# Replacements in an antibody Fv against a Megamimivirinae nucleoside diphosphate kinase

The binder, an antibody Fv, covered a surface of Megamimivirinae nucleoside diphosphate kinase made of loops and flanking helices, where charged and nonpolar side chains lay close together.

Target sequence: MQRTLVLIKPDAFERSLVAEIMGRIEKKNFKIVSMKFWSKAPRNLIEQHYKEHSEQSYFNDNCDFMVSGPIISIVYEGTDAISKIRRLQGNILTPGTIRGDLANDIRENLIHASDSEDSAVDEISIWFPETKMETDN

Starting Fv: VH: EVQLVQSGAEVKKPGSSVKVSCKASGYFGKYAYLHWVRQAPGQGLEWIGEIESEYGDINYNQKFKDRATLTVDKSTSTAYMELSSLRSEDTAVYYCARLVDEDERRSIEEIWGQGTLVTVSS VL: DIQMTQSPSSVSASVGDRVTITCKASQGVSKSVAWYQQKPGKSPKLLIYAASNLASGVPSRFSDSGSGTDFTLTISSLQPEDFATYFCQQLFGVPTTFGGGTKVEIK

Structure prediction before any mutation:
Amino acid sequence: MQRTLVLIKPDAFERSLVAEIMGRIEKKNFKIVSMKFWSKAPRNLIEQHYKEHSEQSYFNDNCDFMVSGPIISIVYEGTDAISKIRRLQGNILTPGTIRGDLANDIRENLIHASDSEDSAVDEISIWFPETKMETDN
Amino acid sequence: EVQLVQSGAEVKKPGSSVKVSCKASGYFGKYAYLHWVRQAPGQGLEWIGEIESEYGDINYNQKFKDRATLTVDKSTSTAYMELSSLRSEDTAVYYCARLVDEDERRSIEEIWGQGTLVTVSS
Amino acid sequence: DIQMTQSPSSVSASVGDRVTITCKASQGVSKSVAWYQQKPGKSPKLLIYAASNLASGVPSRFSDSGSGTDFTLTISSLQPEDFATYFCQQLFGVPTTFGGGTKVEIK
Repeated sequence: MQRTLVLIKPDAFERSLVAEIMGRIEKKNFKIVSMKFWSKAPRNLIEQHYKEHSEQSYFNDNCDFMVSGPIISIVYEGTDAISKIRRLQGNILTPGTIRGDLANDIRENLIHASDSEDSAVDEISIWFPETKMETDN
Repeated sequence: EVQLVQSGAEVKKPGSSVKVSCKASGYFGKYAYLHWVRQAPGQGLEWIGEIESEYGDINYNQKFKDRATLTVDKSTSTAYMELSSLRSEDTAVYYCARLVDEDERRSIEEIWGQGTLVTVSS
Repeated sequence: DIQMTQSPSSVSASVGDRVTITCKASQGVSKSVAWYQQKPGKSPKLLIYAASNLASGVPSRFSDSGSGTDFTLTISSLQPEDFATYFCQQLFGVPTTFGGGTKVEIK
């Protein structure tokens, strides 16, 4: 069993797509392990989340977007959860994926999912520090 | 930079099959999707389907589901589209395309192969 | 399947003219429309995708507008290299579908 981090972004709330997105993930048999609603995420958490992009010209705009409204942080668990949920996220030009079917923009693109085991461990520790990854092996 | 090079033109008889290759000059990319699209002479574009390059998730246009097969060989960085039971109306230029957005980079990468003419004649 | 009806089928225009091409979707597709340019004998090239996002290297004279069912591509000042066929694509539904194309001819 593998765990990954998902963020439901502010545009999903604005466009009333939260249930649709979570529904698509649940239909793939992934279970919610932890979930937090943030009416406005602390900017320092968002900056930690995007720290690999901190030198990029778009960094501040991405952070501004993520604090512009509510988000949900979620830990999903299931077989190959990282790769399967990342593929379900997809991209804006690929029909059948969350972003392909539902997103209107490459910047306001509804959802984040961890893209590797290292990213998943790090991102879970940022958003759910109180639970600590209980899997030592 | 990734480039996509497709196999050469083919002439086929009705009822036969064709397999078009699409070779990347390097790694396709993590979570990249490869799309197959065709264009009949003097007509618009028609989407055949897509395949994810690393894990092989496939989504077909239902019109082609019974005749089209998409595959990827990761060891050679080559994608394949096979179309069986060919008819004259399958005469078209067949394109592969790699379409990827960069999640937080505010850009999208689009790369097309040069196209492969498949002619089906009796 | 969602049909994309593109008009006009061709247009003849002079360098410097403003050219407008329209697509109508058979149902609402939100902002999930892309525009492509295709020159004779070449593969398509992405120009614009969702919410007026220009693809890399595309000149600012290209723009789009629309939401729901009615979409336009505008070339604000036609250049000689803009002679091509243009296609819209909806990405809202599966299968993704394209308009029939608009051939832009330079007078």

All structures and outcomes came from computational prediction, not measurement. Residues were numbered sequentially along each chain, without an antibody numbering scheme. Each mutant was compared with the baseline, the best design up to that point.

## Histidine in place of light Ser30

Light Ser30, in CDR-L1, hydrogen-bonded to target Asn104. In the modelled complex, the histidine mutant bound about as favorably as the baseline, which was retained. Histidine found no lasting partner, and heavy Asn59 lost its bond to the backbone of target Pro95, suggesting that neither hydrogen bond was essential.

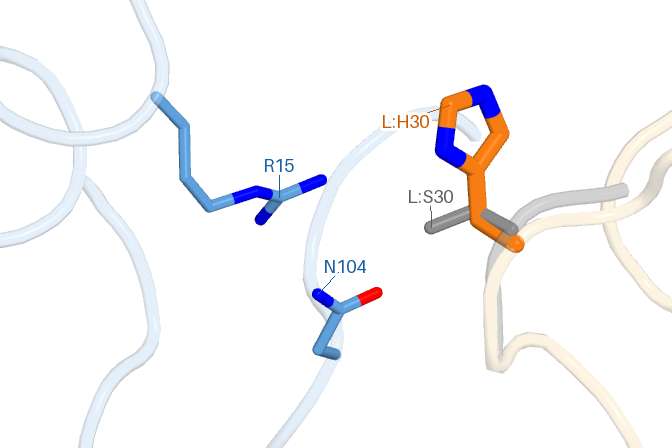
Histidine (orange) in place of light Ser30 (gray), with target Arg15 and Asn104 (blue). Dashes in these pictures mark polar contacts in a single prediction; the text counts only contacts that most of the models share.

## Tyrosine in place of heavy His35 and tryptophan in place of light Asn53

Heavy His35, in CDR-H1, lay against target Thr94 and hydrogen-bonded to it, while light Asn53, in CDR-L2, grazed target Asn104, Asp105 and Arg107. With both replacements, the complex was predicted to form less readily, and neither was kept. Tryptophan reached target Ile106, but tyrosine made no stable contact, and heavy Glu50 also left target Thr94. Disruption around that threonine was a plausible cause, although the pair could not be disentangled.

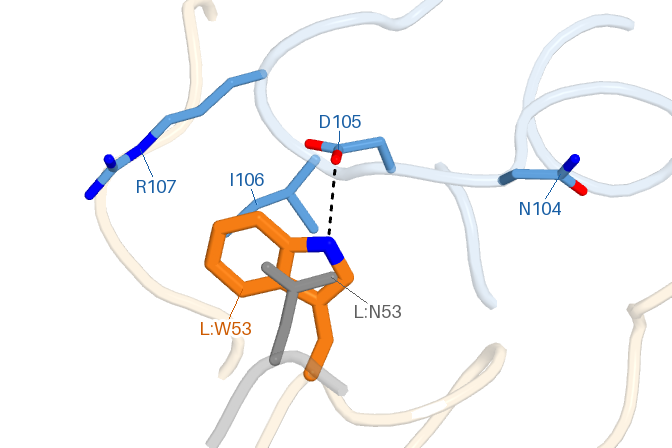
Tryptophan in place of light Asn53, with target Asn104, Asp105, Ile106 and Arg107.

## Leucine in place of heavy Tyr31

Heavy Tyr31, in CDR-H1, spanned target Ser83, Arg86, Arg87 and Asp115, hydrogen-bonding to the backbone of the last. The leucine mutant was predicted to bind less readily and was dropped. Leucine retained only target Arg86, and heavy Lys30 also lost its bond to target Asp115. The shorter side chain probably could not supply the ring's breadth or the hydroxyl's reach.

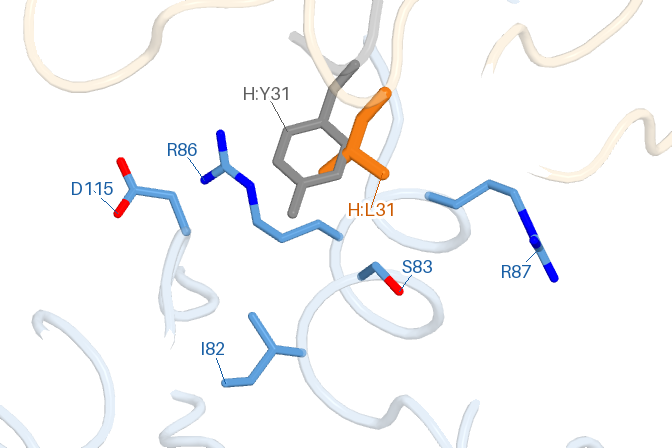
Leucine in place of heavy Tyr31, with target Ser83, Arg86, Arg87 and Asp115.

## Threonine in place of light Val29

Light Val29, in CDR-L1, had no persistent contact with the target. Computed binding of the threonine mutant was stronger, and it became the baseline. Threonine likewise stayed off the target, but heavy Ile108 met target Asn91 and light Lys31 bonded to the backbone of target Gly100. Heavy Leu99 and Glu104 meanwhile lost polar contacts, so the benefit appeared indirect and had no clear explanation.

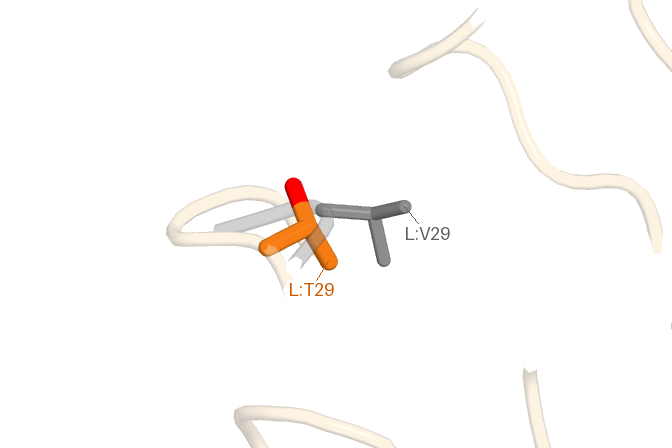
Threonine in place of light Val29, with no target residue near enough to draw.

## Tyrosine in place of heavy Arg106

Heavy Arg106, in CDR-H3, formed a salt bridge with target Asp61, hydrogen-bonded to target Asn62, and rested against target Tyr58 and the similarly charged Arg107. With tyrosine, predicted affinity was roughly maintained, and the baseline stood. The ring lay against target Tyr58, Asn62, Ile106 and Arg107. Broader packing and relief of repulsion may have offset the lost polar bonds.

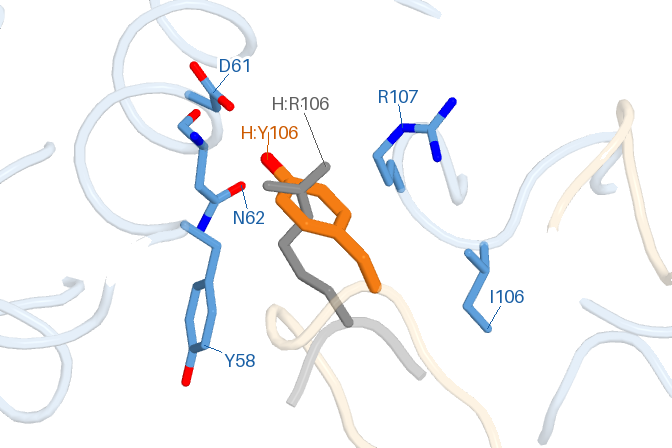
Tyrosine in place of heavy Arg106, with target Tyr58, Asp61, Asn62, Ile106 and Arg107.

## Alanine in place of light Thr96

Light Thr96, in CDR-L3, sat against target Pro95. In the model, the alanine mutant bound more favorably than the baseline and was carried forward. Alanine only brushed the proline, which heavy Glu50 now pressed against, while light Lys31 gained contacts with target Leu102 and the Ile92 backbone. Trimming a branched side chain may have let its neighbors settle onto this loop.

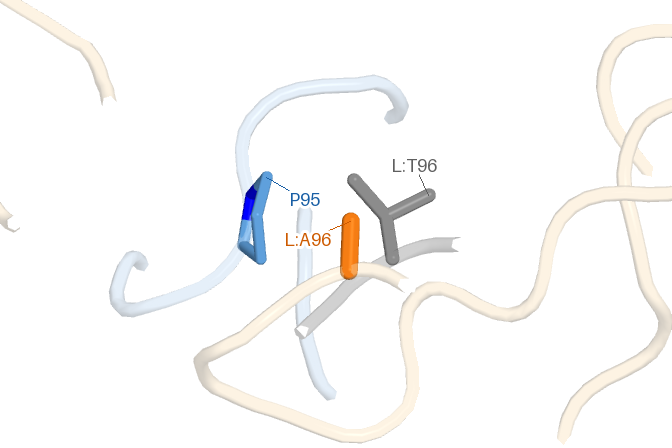
Alanine in place of light Thr96, with target Pro95.

## Threonine in place of heavy Ser107

Heavy Ser107, in CDR-H3, made glancing contact with target Ile106. With threonine, the complex was expected to form about as readily, so serine stayed. The contact remained marginal, and the added methyl group apparently found little to cover.

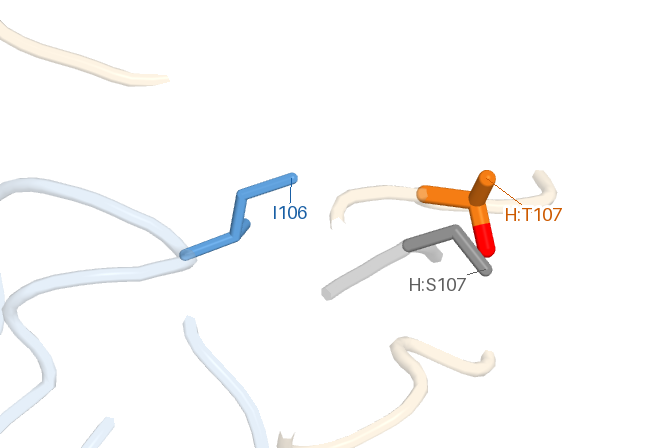
Threonine in place of heavy Ser107, with target Ile106.

## Serine in place of heavy Asp57

Heavy Asp57, in CDR-H2, lay against target Arg87 in a salt bridge. The serine mutant bound less readily in the prediction and was set aside. Serine lost hold of the arginine, and several light-chain contacts also lapsed. Heavy Glu52 formed its own bridge to target Arg87, but this seemingly did not make up for the missing carboxylate.

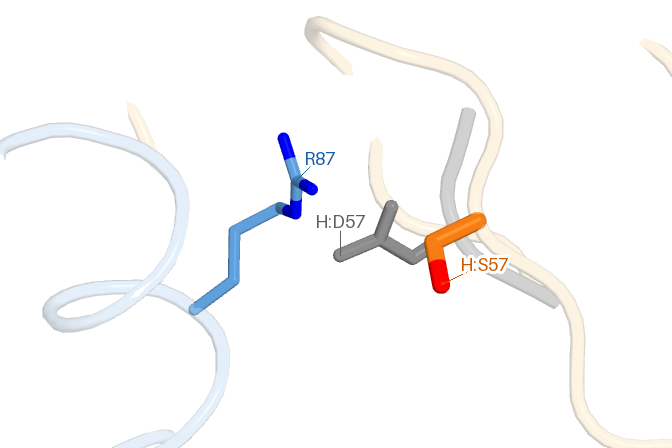
Serine in place of heavy Asp57, with target Arg87.

## Phenylalanine in place of heavy Tyr33

Heavy Tyr33, in CDR-H1, hydrogen-bonded to the backbone of target Arg87 and covered target Thr94 and Thr97. Modelled binding of the phenylalanine mutant was weaker than that of the baseline, so tyrosine remained. The ring touched target Arg87, Gly90 and both threonines, but lacked the hydroxyl for the backbone bond. That loss may have contributed, as may the packing lost by heavy Glu50, light Tyr49 and light Ala50.

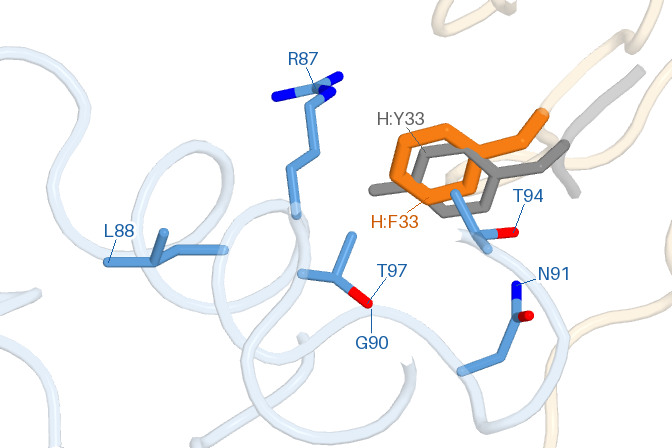
Phenylalanine in place of heavy Tyr33, with target Arg87, Gly90, Thr94 and Thr97.

## Valine in place of heavy Ala32

Heavy Ala32, in CDR-H1, did not consistently touch the target. With valine, predicted affinity improved, and this mutant became the baseline. Valine made no lasting contact either, and heavy Lys30 and Tyr31 both lost contacts with target Asp115. These changes did not explain the gain, though the larger side chain might have supported the loop from within.

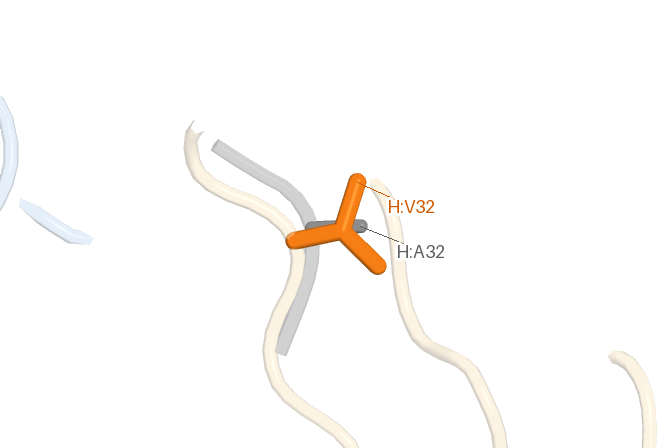
Valine in place of heavy Ala32, with no target residue within drawing range.

## Tyrosine in place of heavy Glu54

Heavy Glu54, in CDR-H2, had no regular partner on the target. In the computed complex, the tyrosine mutant bound about as favorably as the baseline and was not adopted. Tyrosine also found no partner, which probably accounted for the tolerance, although heavy Glu52 and Asp57 lost their packing against target Arg87.

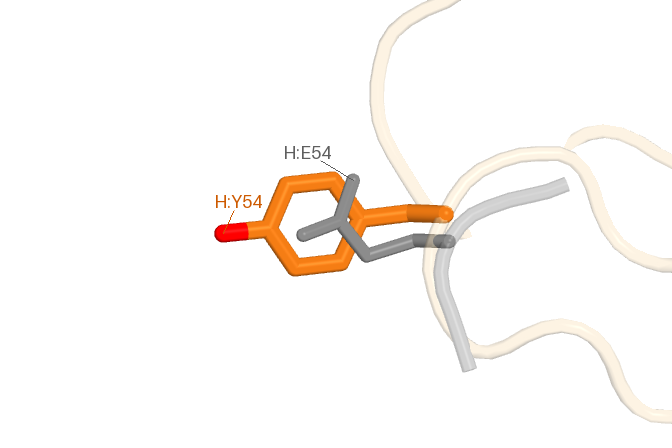
Tyrosine in place of heavy Glu54, with no target residue close enough to show.

## Leucine in place of heavy His35

Heavy His35 still held target Thr94 through packing and a hydrogen bond. With leucine as the sole replacement, the complex was predicted to form far less readily, and histidine was retained. Leucine did not engage the target, heavy Glu50 parted from target Thr94, and heavy Trp47 from target Pro95. Together with the earlier tyrosine mutant, this suggested that the site required a hydrogen-bonding group of histidine's size and geometry.

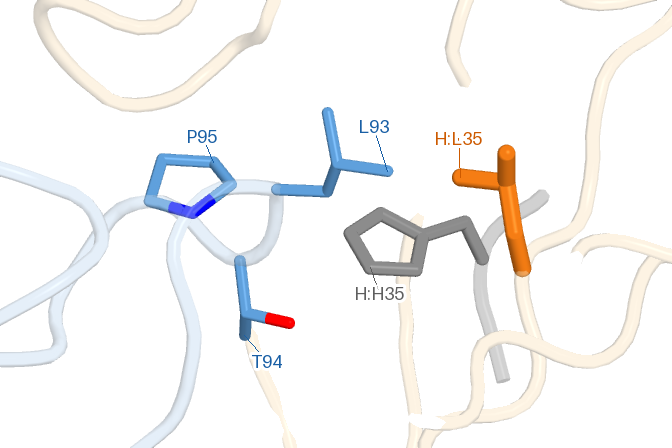
Leucine in place of heavy His35, with target Leu93, Thr94 and Pro95.

## Phenylalanine in place of heavy Tyr33, beside heavy Val32

In the baseline now carrying heavy Val32, heavy Tyr33 still bonded to the target Arg87 backbone and covered target Thr94 and Thr97. The phenylalanine mutant was predicted to bind about as readily as this baseline, which stayed unchanged. The ring kept both threonines, and no contacts were lost elsewhere. The cost of removing the hydroxyl therefore seemed to depend on the surrounding sequence.

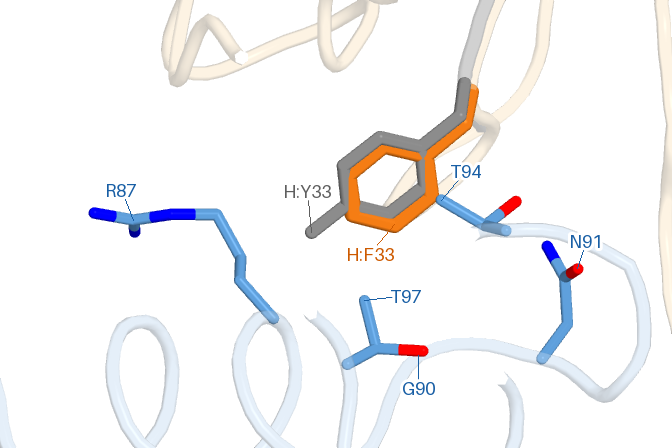
Phenylalanine in place of heavy Tyr33, with target Arg87, Gly90, Asn91, Thr94 and Thr97.

## Aspartate in place of heavy Glu52 and serine in place of heavy Arg105

Heavy Glu52, in CDR-H2, leaned on target Arg87, while heavy Arg105, in CDR-H3, skimmed target Tyr58. Predicted binding of the double mutant was far weaker than that of the baseline, and it was discarded. Yet aspartate formed a salt bridge with target Arg87, and serine settled against target Tyr58. Losses elsewhere may have outweighed these gains: heavy Asp57 no longer packed against target Arg87, heavy Ile108 left target Ile106, and light Lys31 lost its bond to target Ile92. Neither replacement could be blamed individually.

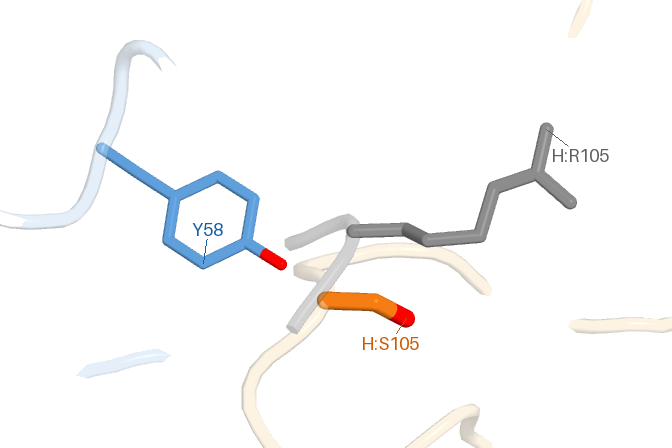
Serine in place of heavy Arg105, with target Tyr58.

## Isoleucine in place of heavy Arg106

Heavy Arg106 paired with target Asp61 and lay against target Tyr58 and Arg107. With isoleucine, computed affinity was essentially maintained, and arginine was kept. Isoleucine covered target Tyr58, Asn62, Ile106 and Arg107, as tyrosine had, again suggesting that uncharged packing could stand in for a salt bridge made beside a repelling charge.

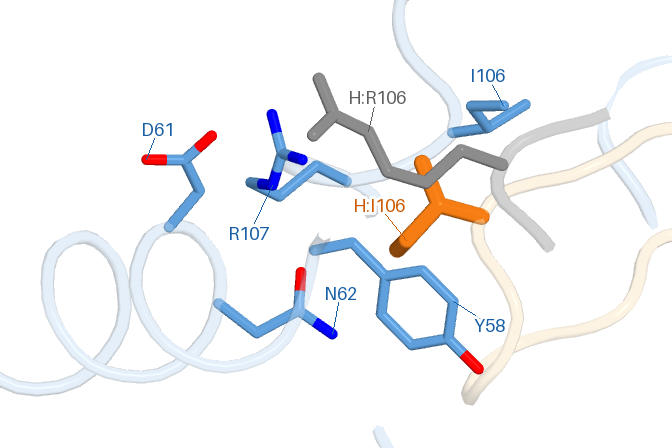
Isoleucine in place of heavy Arg106, with target Tyr58, Asp61, Asn62, Ile106 and Arg107.

## Glycine in place of heavy Arg105 and arginine in place of light Phe92

Heavy Arg105 scarcely reached target Tyr58, and light Phe92, in CDR-L3, only grazed target Asp101 and Leu102. In the model, the double mutant bound more favorably than the baseline, and both replacements were kept. Light Arg92 lay along target Asp101 and Leu102 and formed a salt bridge with target Glu20, despite the nearby target Arg24. Heavy Gly105 brushed target Ile106, while light Lys31 and Ser32 gained hydrogen bonds. The salt bridge was a plausible contributor, but glycine's flexibility could also have helped, and neither replacement was tested alone.

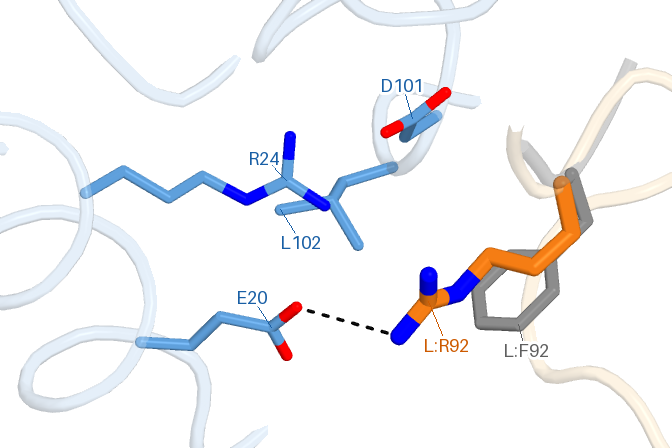
Arginine in place of light Phe92, with target Glu20, Arg24, Asp101 and Leu102.

## The combined replacements

The best design carried heavy Val32 and Gly105 with light Thr29, Arg92 and Ala96. It was predicted to bind far better than the starting Fv, and its interface was modelled with confidence.

Final Fv: VH: EVQLVQSGAEVKKPGSSVKVSCKASGYFGKYVYLHWVRQAPGQGLEWIGEIESEYGDINYNQKFKDRATLTVDKSTSTAYMELSSLRSEDTAVYYCARLVDEDEGRSIEEIWGQGTLVTVSS VL: DIQMTQSPSSVSASVGDRVTITCKASQGTSKSVAWYQQKPGKSPKLLIYAASNLASGVPSRFSDSGSGTDFTLTISSLQPEDFATYFCQQLRGVPATFGGGTKVEIK

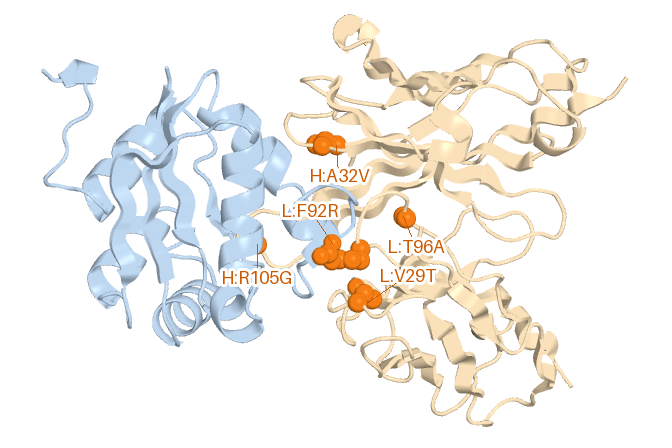
The whole final complex, with the target pale blue, the binder pale orange and side chains that differ from the start as orange spheres.

The predictions favored histidine at heavy 35 for target Thr94, a broad tyrosine ring at heavy 31 across target Ser83, Arg86 and Arg87, and a carboxylate at heavy 57 for target Arg87. Tyrosine was the safer aromatic at heavy 33. In the final model, acidic heavy Asp101, Asp103 and Glu104 met the basic target residues Arg99, Arg86 and Lys9, while heavy Leu99 and Ile108 and light Tyr49 and Leu91 surrounded target Leu93. Light Lys31 bonded to the target's backbone nearby. None of these acidic, nonpolar or lysine positions was varied.

The predictions also favored small alanine at light 96, threonine at light 29, valine at heavy 32 and, as a pair, arginine at light 92 with glycine at heavy 105. Light 30 and heavy 54, 106 and 107 tolerated the replacements tried without benefit. The models argued against leucine at heavy 31 or 35, serine at heavy 57, heavy Tyr35 combined with light Trp53, and heavy Asp52 combined with heavy Ser105.